User: The target is a DUF302 domain-containing protein from Catenuloplanes: MSATARHLAFALQALGETTNDVAEFLTAGGWTGLRSDGRACPIAIYLSSVVPNISDVYVTPYELVVVTADGEEIDTVLPVGPSDFVSAFDDGAYDDLAAVITDEFGEVTDDLER

The starting design is an antibody Fv: VH: QVQLQESGPGLVAPSQSLSITCTVSGFSLTYYDDNWVRQPPGKGLEWLGMILFSGIPFYNSALKSRLSISKDNSKSQVFLKMNSLHTDDTARYYCARDNGEVIEYWGQGTTLTVSS VL: DIVLTQSPASLSASVGETVTITCRASGNIDGELAWYQQKQGKSPQLLVYYATSLLDGVPSRFSGSGSGTQYSLKINSLQPDDFGSYYCQHDLTPPFTFGGGTKLEIK

How does it sit on the target?

Model: All structures and outcomes here are computed rather than measured, with a model scoring each interface. Numbering runs sequentially along each chain, not by an antibody scheme.

The antibody gathers around a target helix bearing Arg6, His7, Phe10 and Gln13. Heavy Leu52 and Phe58 and light Pro94 and Phe96 surround target Phe10, while heavy CDR3 engages target Arg6. Heavy CDR2 also reaches target Tyr46 and Val50, on another helical stretch, and Pro52 in a loop.

User: Heavy Leu52 in CDR2 rests against target His7 and Phe10. What does L52S do?

Model: Predicted affinity is far lower than for the starting design, our template, and no reliable pose emerges. Serine is probably too small and polar to cover those two rings.

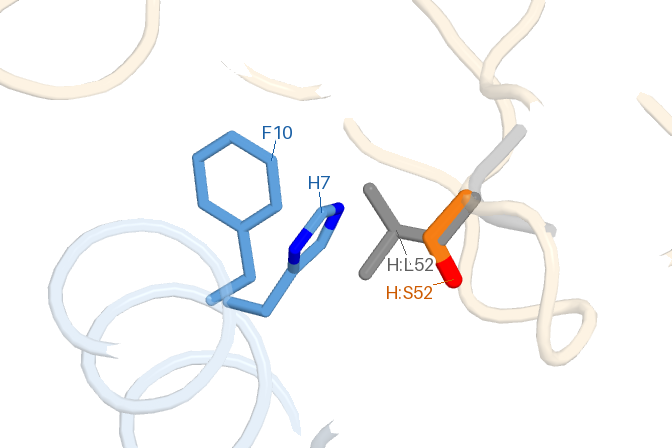
Heavy L52S with target His7 and Phe10, showing the old side chain in gray, the new in orange and target residues in blue. Here and below, any dashes link polar atoms that lie close in one sampled model; the text goes by what most predictions agree on, which may be fewer bonds.

User: Nearby, heavy Ser54 touches target Val50. How does S54N fare?

Model: It is a much poorer predicted binder. The complex is too uncertain to read contacts from, but asparagine may need more room than this spot offers.

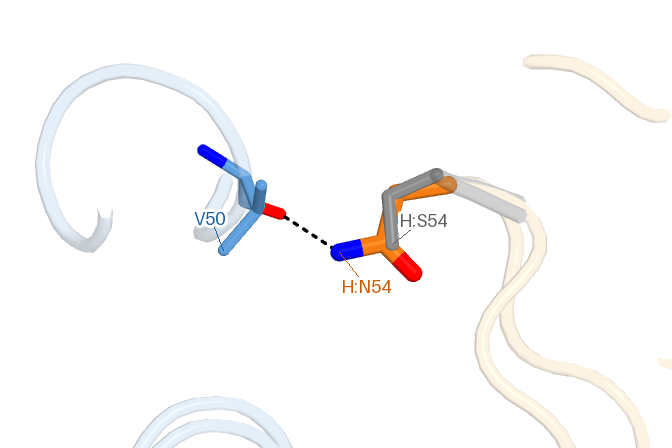
Heavy S54N with target Val50.

User: Heavy Ile56, also in CDR2, lies against target Tyr46 and Val50. What about I56Y?

Model: The design is far inferior by the score and has no dependable pose. A bulky ring may fit this hydrophobic patch badly.

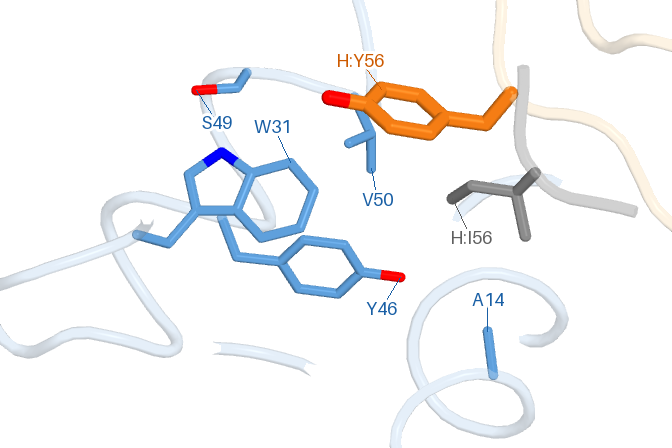
Heavy I56Y with target Ala14, Trp31, Tyr46, Ser49 and Val50.

User: And heavy I56A, at that same contact with target Tyr46 and Val50?

Model: This is predicted to be strongly deleterious, again without a trustworthy placement. Alanine likely leaves the patch uncovered, suggesting that size matters in both directions.

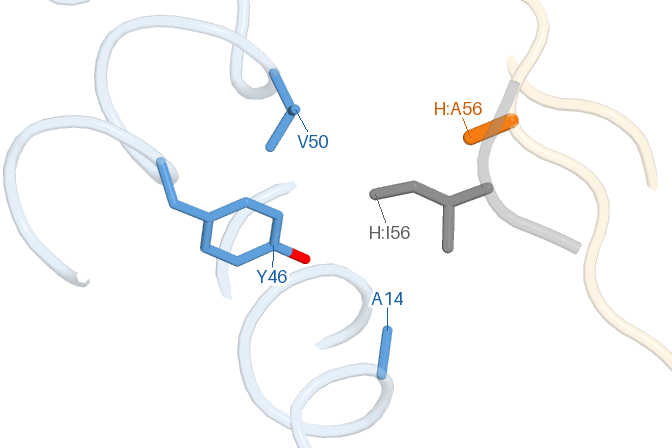
Heavy I56A with target Ala14, Tyr46 and Val50.

User: Heavy Asp98 in CDR3 forms a salt bridge with target Arg6. What happens with D98I?

Model: The change is predicted to be neutral, so the template stays. Isoleucine makes no consistent contact, but target Arg6 gains a salt bridge with light Glu32 and a backbone hydrogen bond with light Asp91. These may offset the lost bridge and three other lost contacts: heavy Leu52 with target His7, heavy Glu101 with target Ala3, and light Glu32's hydrogen bond to target Met1.

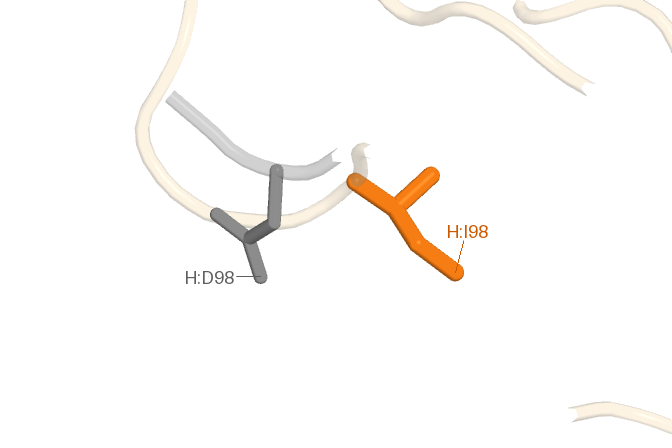
Heavy D98I, with the old binder laid onto the new pose and no target residue close enough to draw.

User: Heavy Met50 in CDR2 only grazes target Arg6. What does M50R give?

Model: A poorer predicted binder, whose pose is uncertain. Placing a positive charge near the target's arginine may cause repulsion.

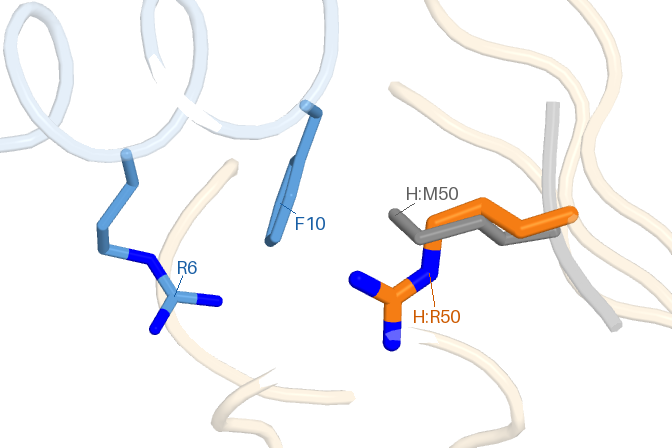
Heavy M50R with target Arg6 and Phe10.

User: Light Thr93 in CDR3 makes marginal contact with target Phe10 and Gln13. How about T93N?

Model: Predicted affinity is higher, and this design becomes the template. Light Asn93 packs against target Phe10 and hydrogen-bonds to Gln13, probably because its amide reaches farther than threonine's hydroxyl. Target Arg6 trades its bridge with heavy Asp98 for one with light Glu32 and gains a backbone hydrogen bond with light Asp91. Light Glu32 and Tyr50 lose their hydrogen bonds to the backbone of target Met1.

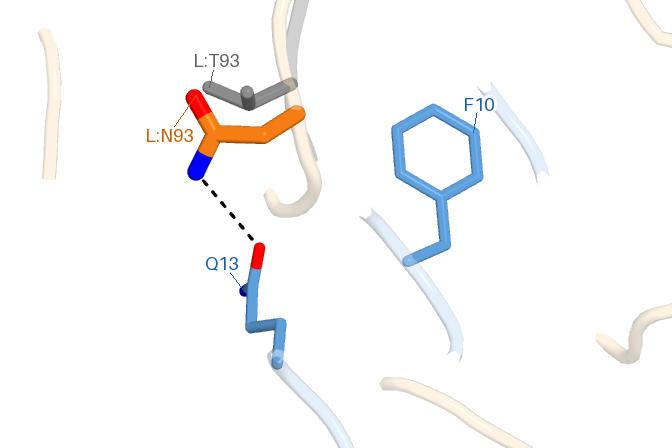
Light T93N with target Phe10 and Gln13.

User: Heavy Asp33 in CDR1 touches target His7 and hydrogen-bonds to it. What does D33Y do?

Model: It is superior by the score and joins light T93N in the template. Tyrosine keeps both interactions with target His7 and adds packing against Phe10, so its advantage plausibly comes from pairing a polar group with a broad ring. Elsewhere, heavy Ile56 gains contact with target Ala11, while heavy Glu101 leaves target Ala3.

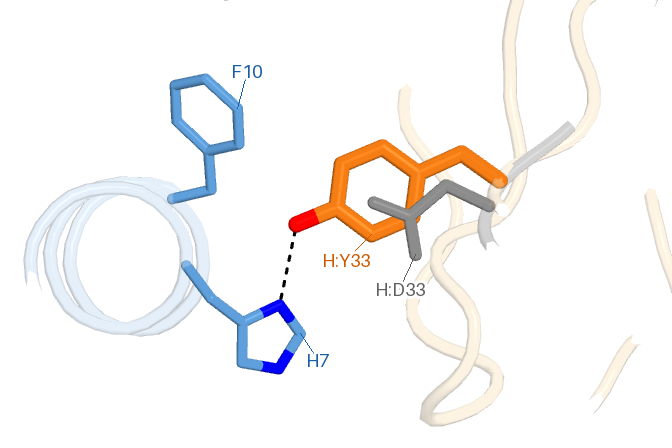
Heavy D33Y with target His7 and Phe10.

User: Light Pro94 in CDR3 sits against target Phe10 and makes a backbone hydrogen bond to Gln13. What about P94A?

Model: Predicted affinity is much lower. The backbone bond survives, but the packing goes, as does the hydrogen bond from light Asn93 to target Gln13. A new salt bridge between light Asp91 and target Arg6 does not compensate. Proline likely supplies a nonpolar surface while also holding the loop in shape.

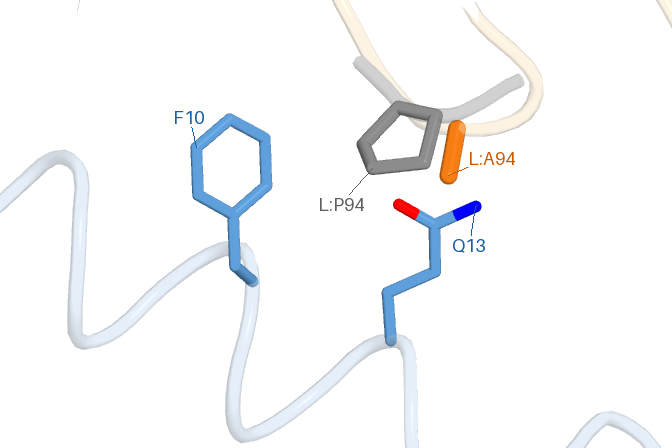
Light P94A with target Phe10 and Gln13.

User: Heavy Tyr33 now hydrogen-bonds to target His7 and contacts both His7 and Phe10. How does Y33M compare?

Model: By the score it is far inferior. Methionine only brushes those residues, suggesting that a flexible hydrophobic chain cannot replace the ring and its hydrogen bond.

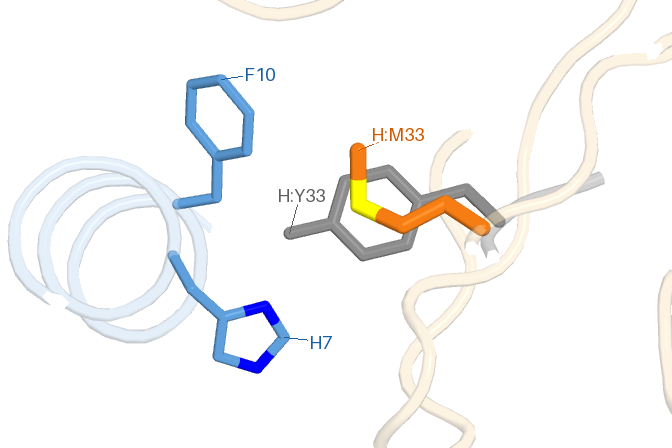
Heavy Y33M with target His7 and Phe10.

User: What if that tyrosine beside target His7 and Phe10 becomes arginine, heavy Y33R?

Model: The change is predicted to be highly deleterious, and no pose is convincing. Arginine can form hydrogen bonds, but its flexibility and positive charge may be unsuitable near target Arg6.

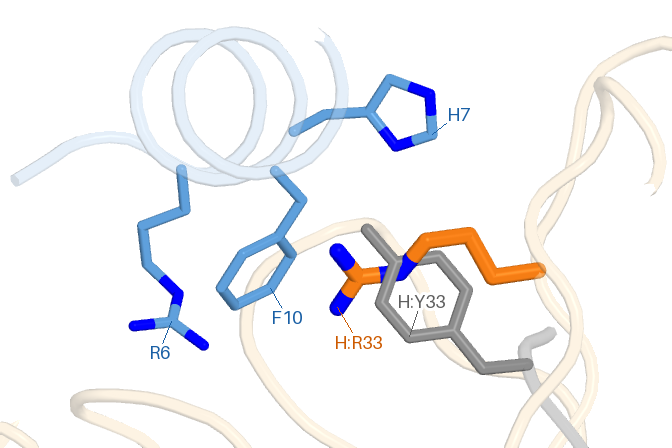
Heavy Y33R with target Arg6, His7 and Phe10.

User: Light Asn93 hydrogen-bonds to target Gln13. What does N93D do?

Model: It makes a far poorer predicted binder. Aspartate loses the bond and hardly meets target Phe10 or Gln13. Since the two side chains have similar shapes, the likely cause is the added charge or the missing amide hydrogen donor.

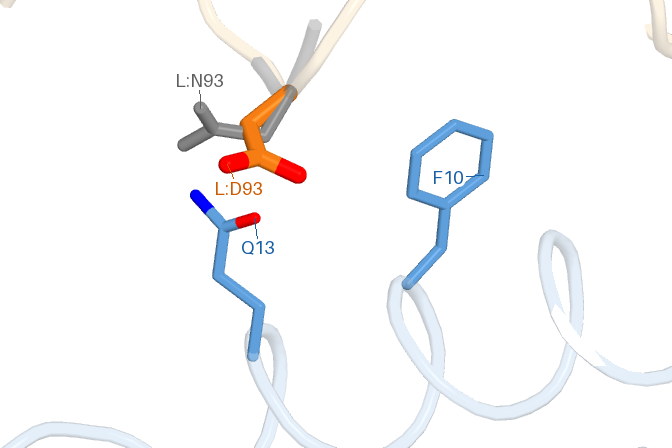
Light N93D with target Phe10 and Gln13.

User: Heavy Ile56 currently contacts target Ala11, Tyr46 and Val50. How does I56V fare?

Model: Predicted affinity is lower. Valine merely skims target Ala14, Phe25, Tyr46 and Val50, so losing even one carbon appears to loosen the fit.

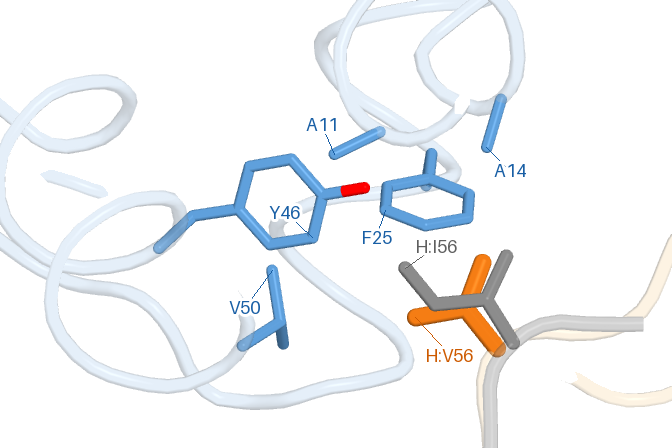
Heavy I56V with target Ala11, Ala14, Phe25, Tyr46 and Val50.

User: And heavy I56Y on this template, where isoleucine has those same contacts?

Model: It is again far inferior by the score, with no reliable pose. Together with alanine and valine, this suggests a patch suited to isoleucine's particular size and shape.

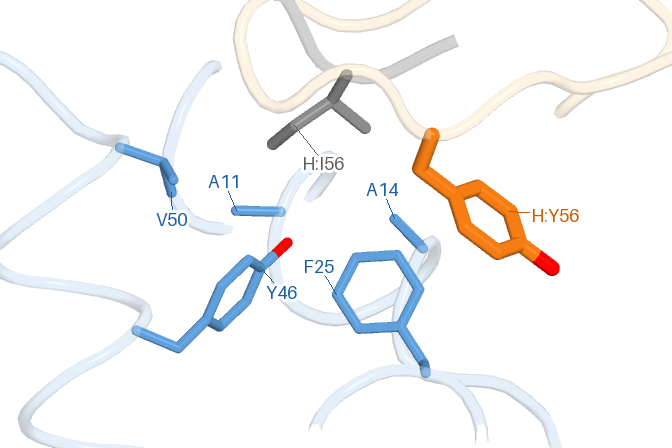
Heavy I56Y with target Ala11, Ala14, Phe25, Tyr46 and Val50.

User: Light Glu32 in CDR1 has a salt bridge with target Arg6. What happens with E32Q?

Model: The change is predicted to be beneficial and enters the template. Glutamine gives up the bridge and only just reaches target Arg6, so the contacts do not explain the gain.

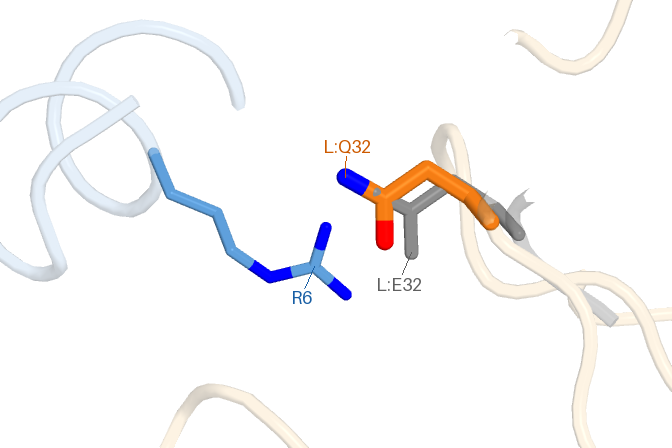
Light E32Q with target Arg6.

User: Heavy Phe53 in CDR2 leans on target His7 and Pro52. What about F53I?

Model: That design is a much poorer predicted binder. Isoleucine retains target His7 but loses Pro52, and heavy Ile56 loses target Ala11. The longer aromatic side chain probably spans the gap between helix and loop better.

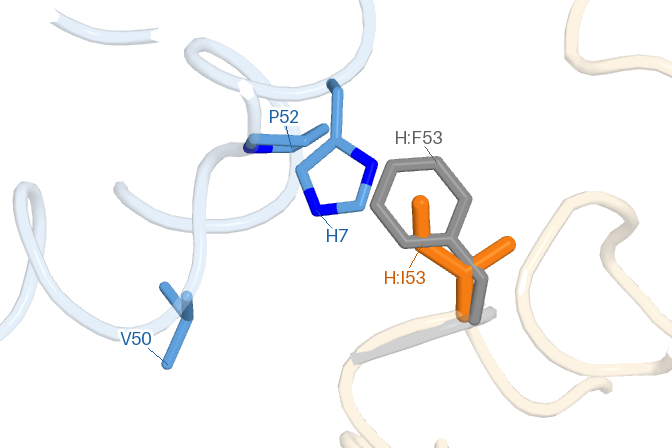
Heavy F53I with target His7, Val50 and Pro52.

User: Heavy Ser54 still touches target Val50. What does S54A do?

Model: Predicted affinity is about the same, and the template keeps serine. Alanine preserves the contact. Heavy Ile56 exchanges target Ala11 and Tyr46 for Phe25, and light Asp91 gains a salt bridge with target Arg6. Given the asparagine result, small size seems to matter more here than the hydroxyl.

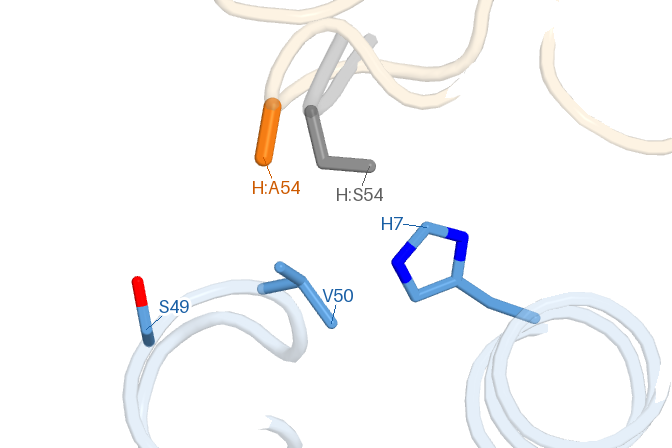
Heavy S54A with target His7, Ser49 and Val50.

User: With light Gln32 in place, heavy Tyr33 still bonds to target His7 and packs against it and Phe10. How does Y33M fare here?

Model: It is again predicted to be strongly deleterious. Methionine scarcely contacts either residue, and a salt bridge gained between light Asp91 and target Arg6 apparently cannot make up for that.

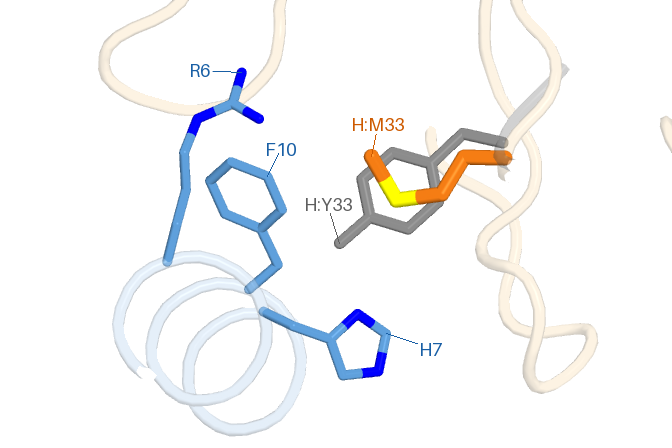
Heavy Y33M with target Arg6, His7 and Phe10.

User: Which design is best overall?

Model: The one carrying light T93N, heavy D33Y and light E32Q is far superior to the start by the score, and its interface is confidently predicted. Its sequence is: VH: QVQLQESGPGLVAPSQSLSITCTVSGFSLTYYYDNWVRQPPGKGLEWLGMILFSGIPFYNSALKSRLSISKDNSKSQVFLKMNSLHTDDTARYYCARDNGEVIEYWGQGTTLTVSS VL: DIVLTQSPASLSASVGETVTITCRASGNIDGQLAWYQQKQGKSPQLLVYYATSLLDGVPSRFSGSGSGTQYSLKINSLQPDDFGSYYCQHDLNPPFTFGGGTKLEIK

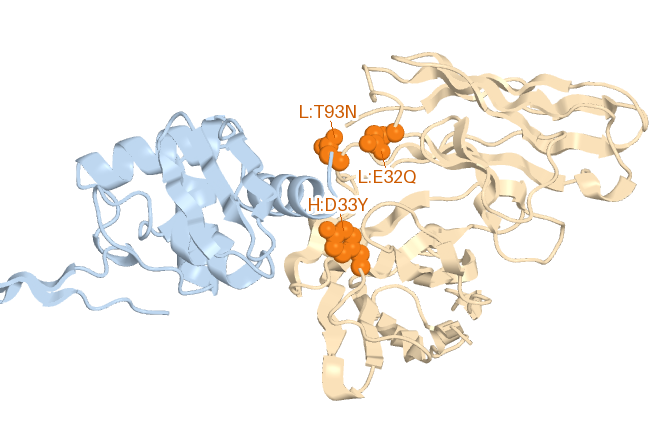
The whole final complex, with the target in pale blue, the binder in pale orange and side chains that differ from the start as orange spheres.

User: What does this target want from a binder?

Model: The predictions favor close packing around target His7 and Phe10, supported by uncharged hydrogen-bonding groups. That means tyrosine at heavy 33, leucine at heavy 52 and proline at light 94, with asparagine at light 93 pairing with target Gln13. Heavy Phe58 and light Phe96 also cover target Phe10, though no change tests them.

Toward target Tyr46, Val50 and Pro52, they favor an aromatic ring at heavy 53, a small residue at heavy 54 and isoleucine at heavy 56. Target Arg6 is held by backbone hydrogen bonds with heavy Gly100 and light Asp91. A salt bridge to it appears dispensable, and glutamine is preferred to glutamate at light 32.

The predictions argue against arginine at heavy 33 or 50, methionine at heavy 33, aspartate at light 93, extra bulk at heavy 54 or 56, and trimming the nonpolar side chains at heavy 52, 53 and 56 or light 94.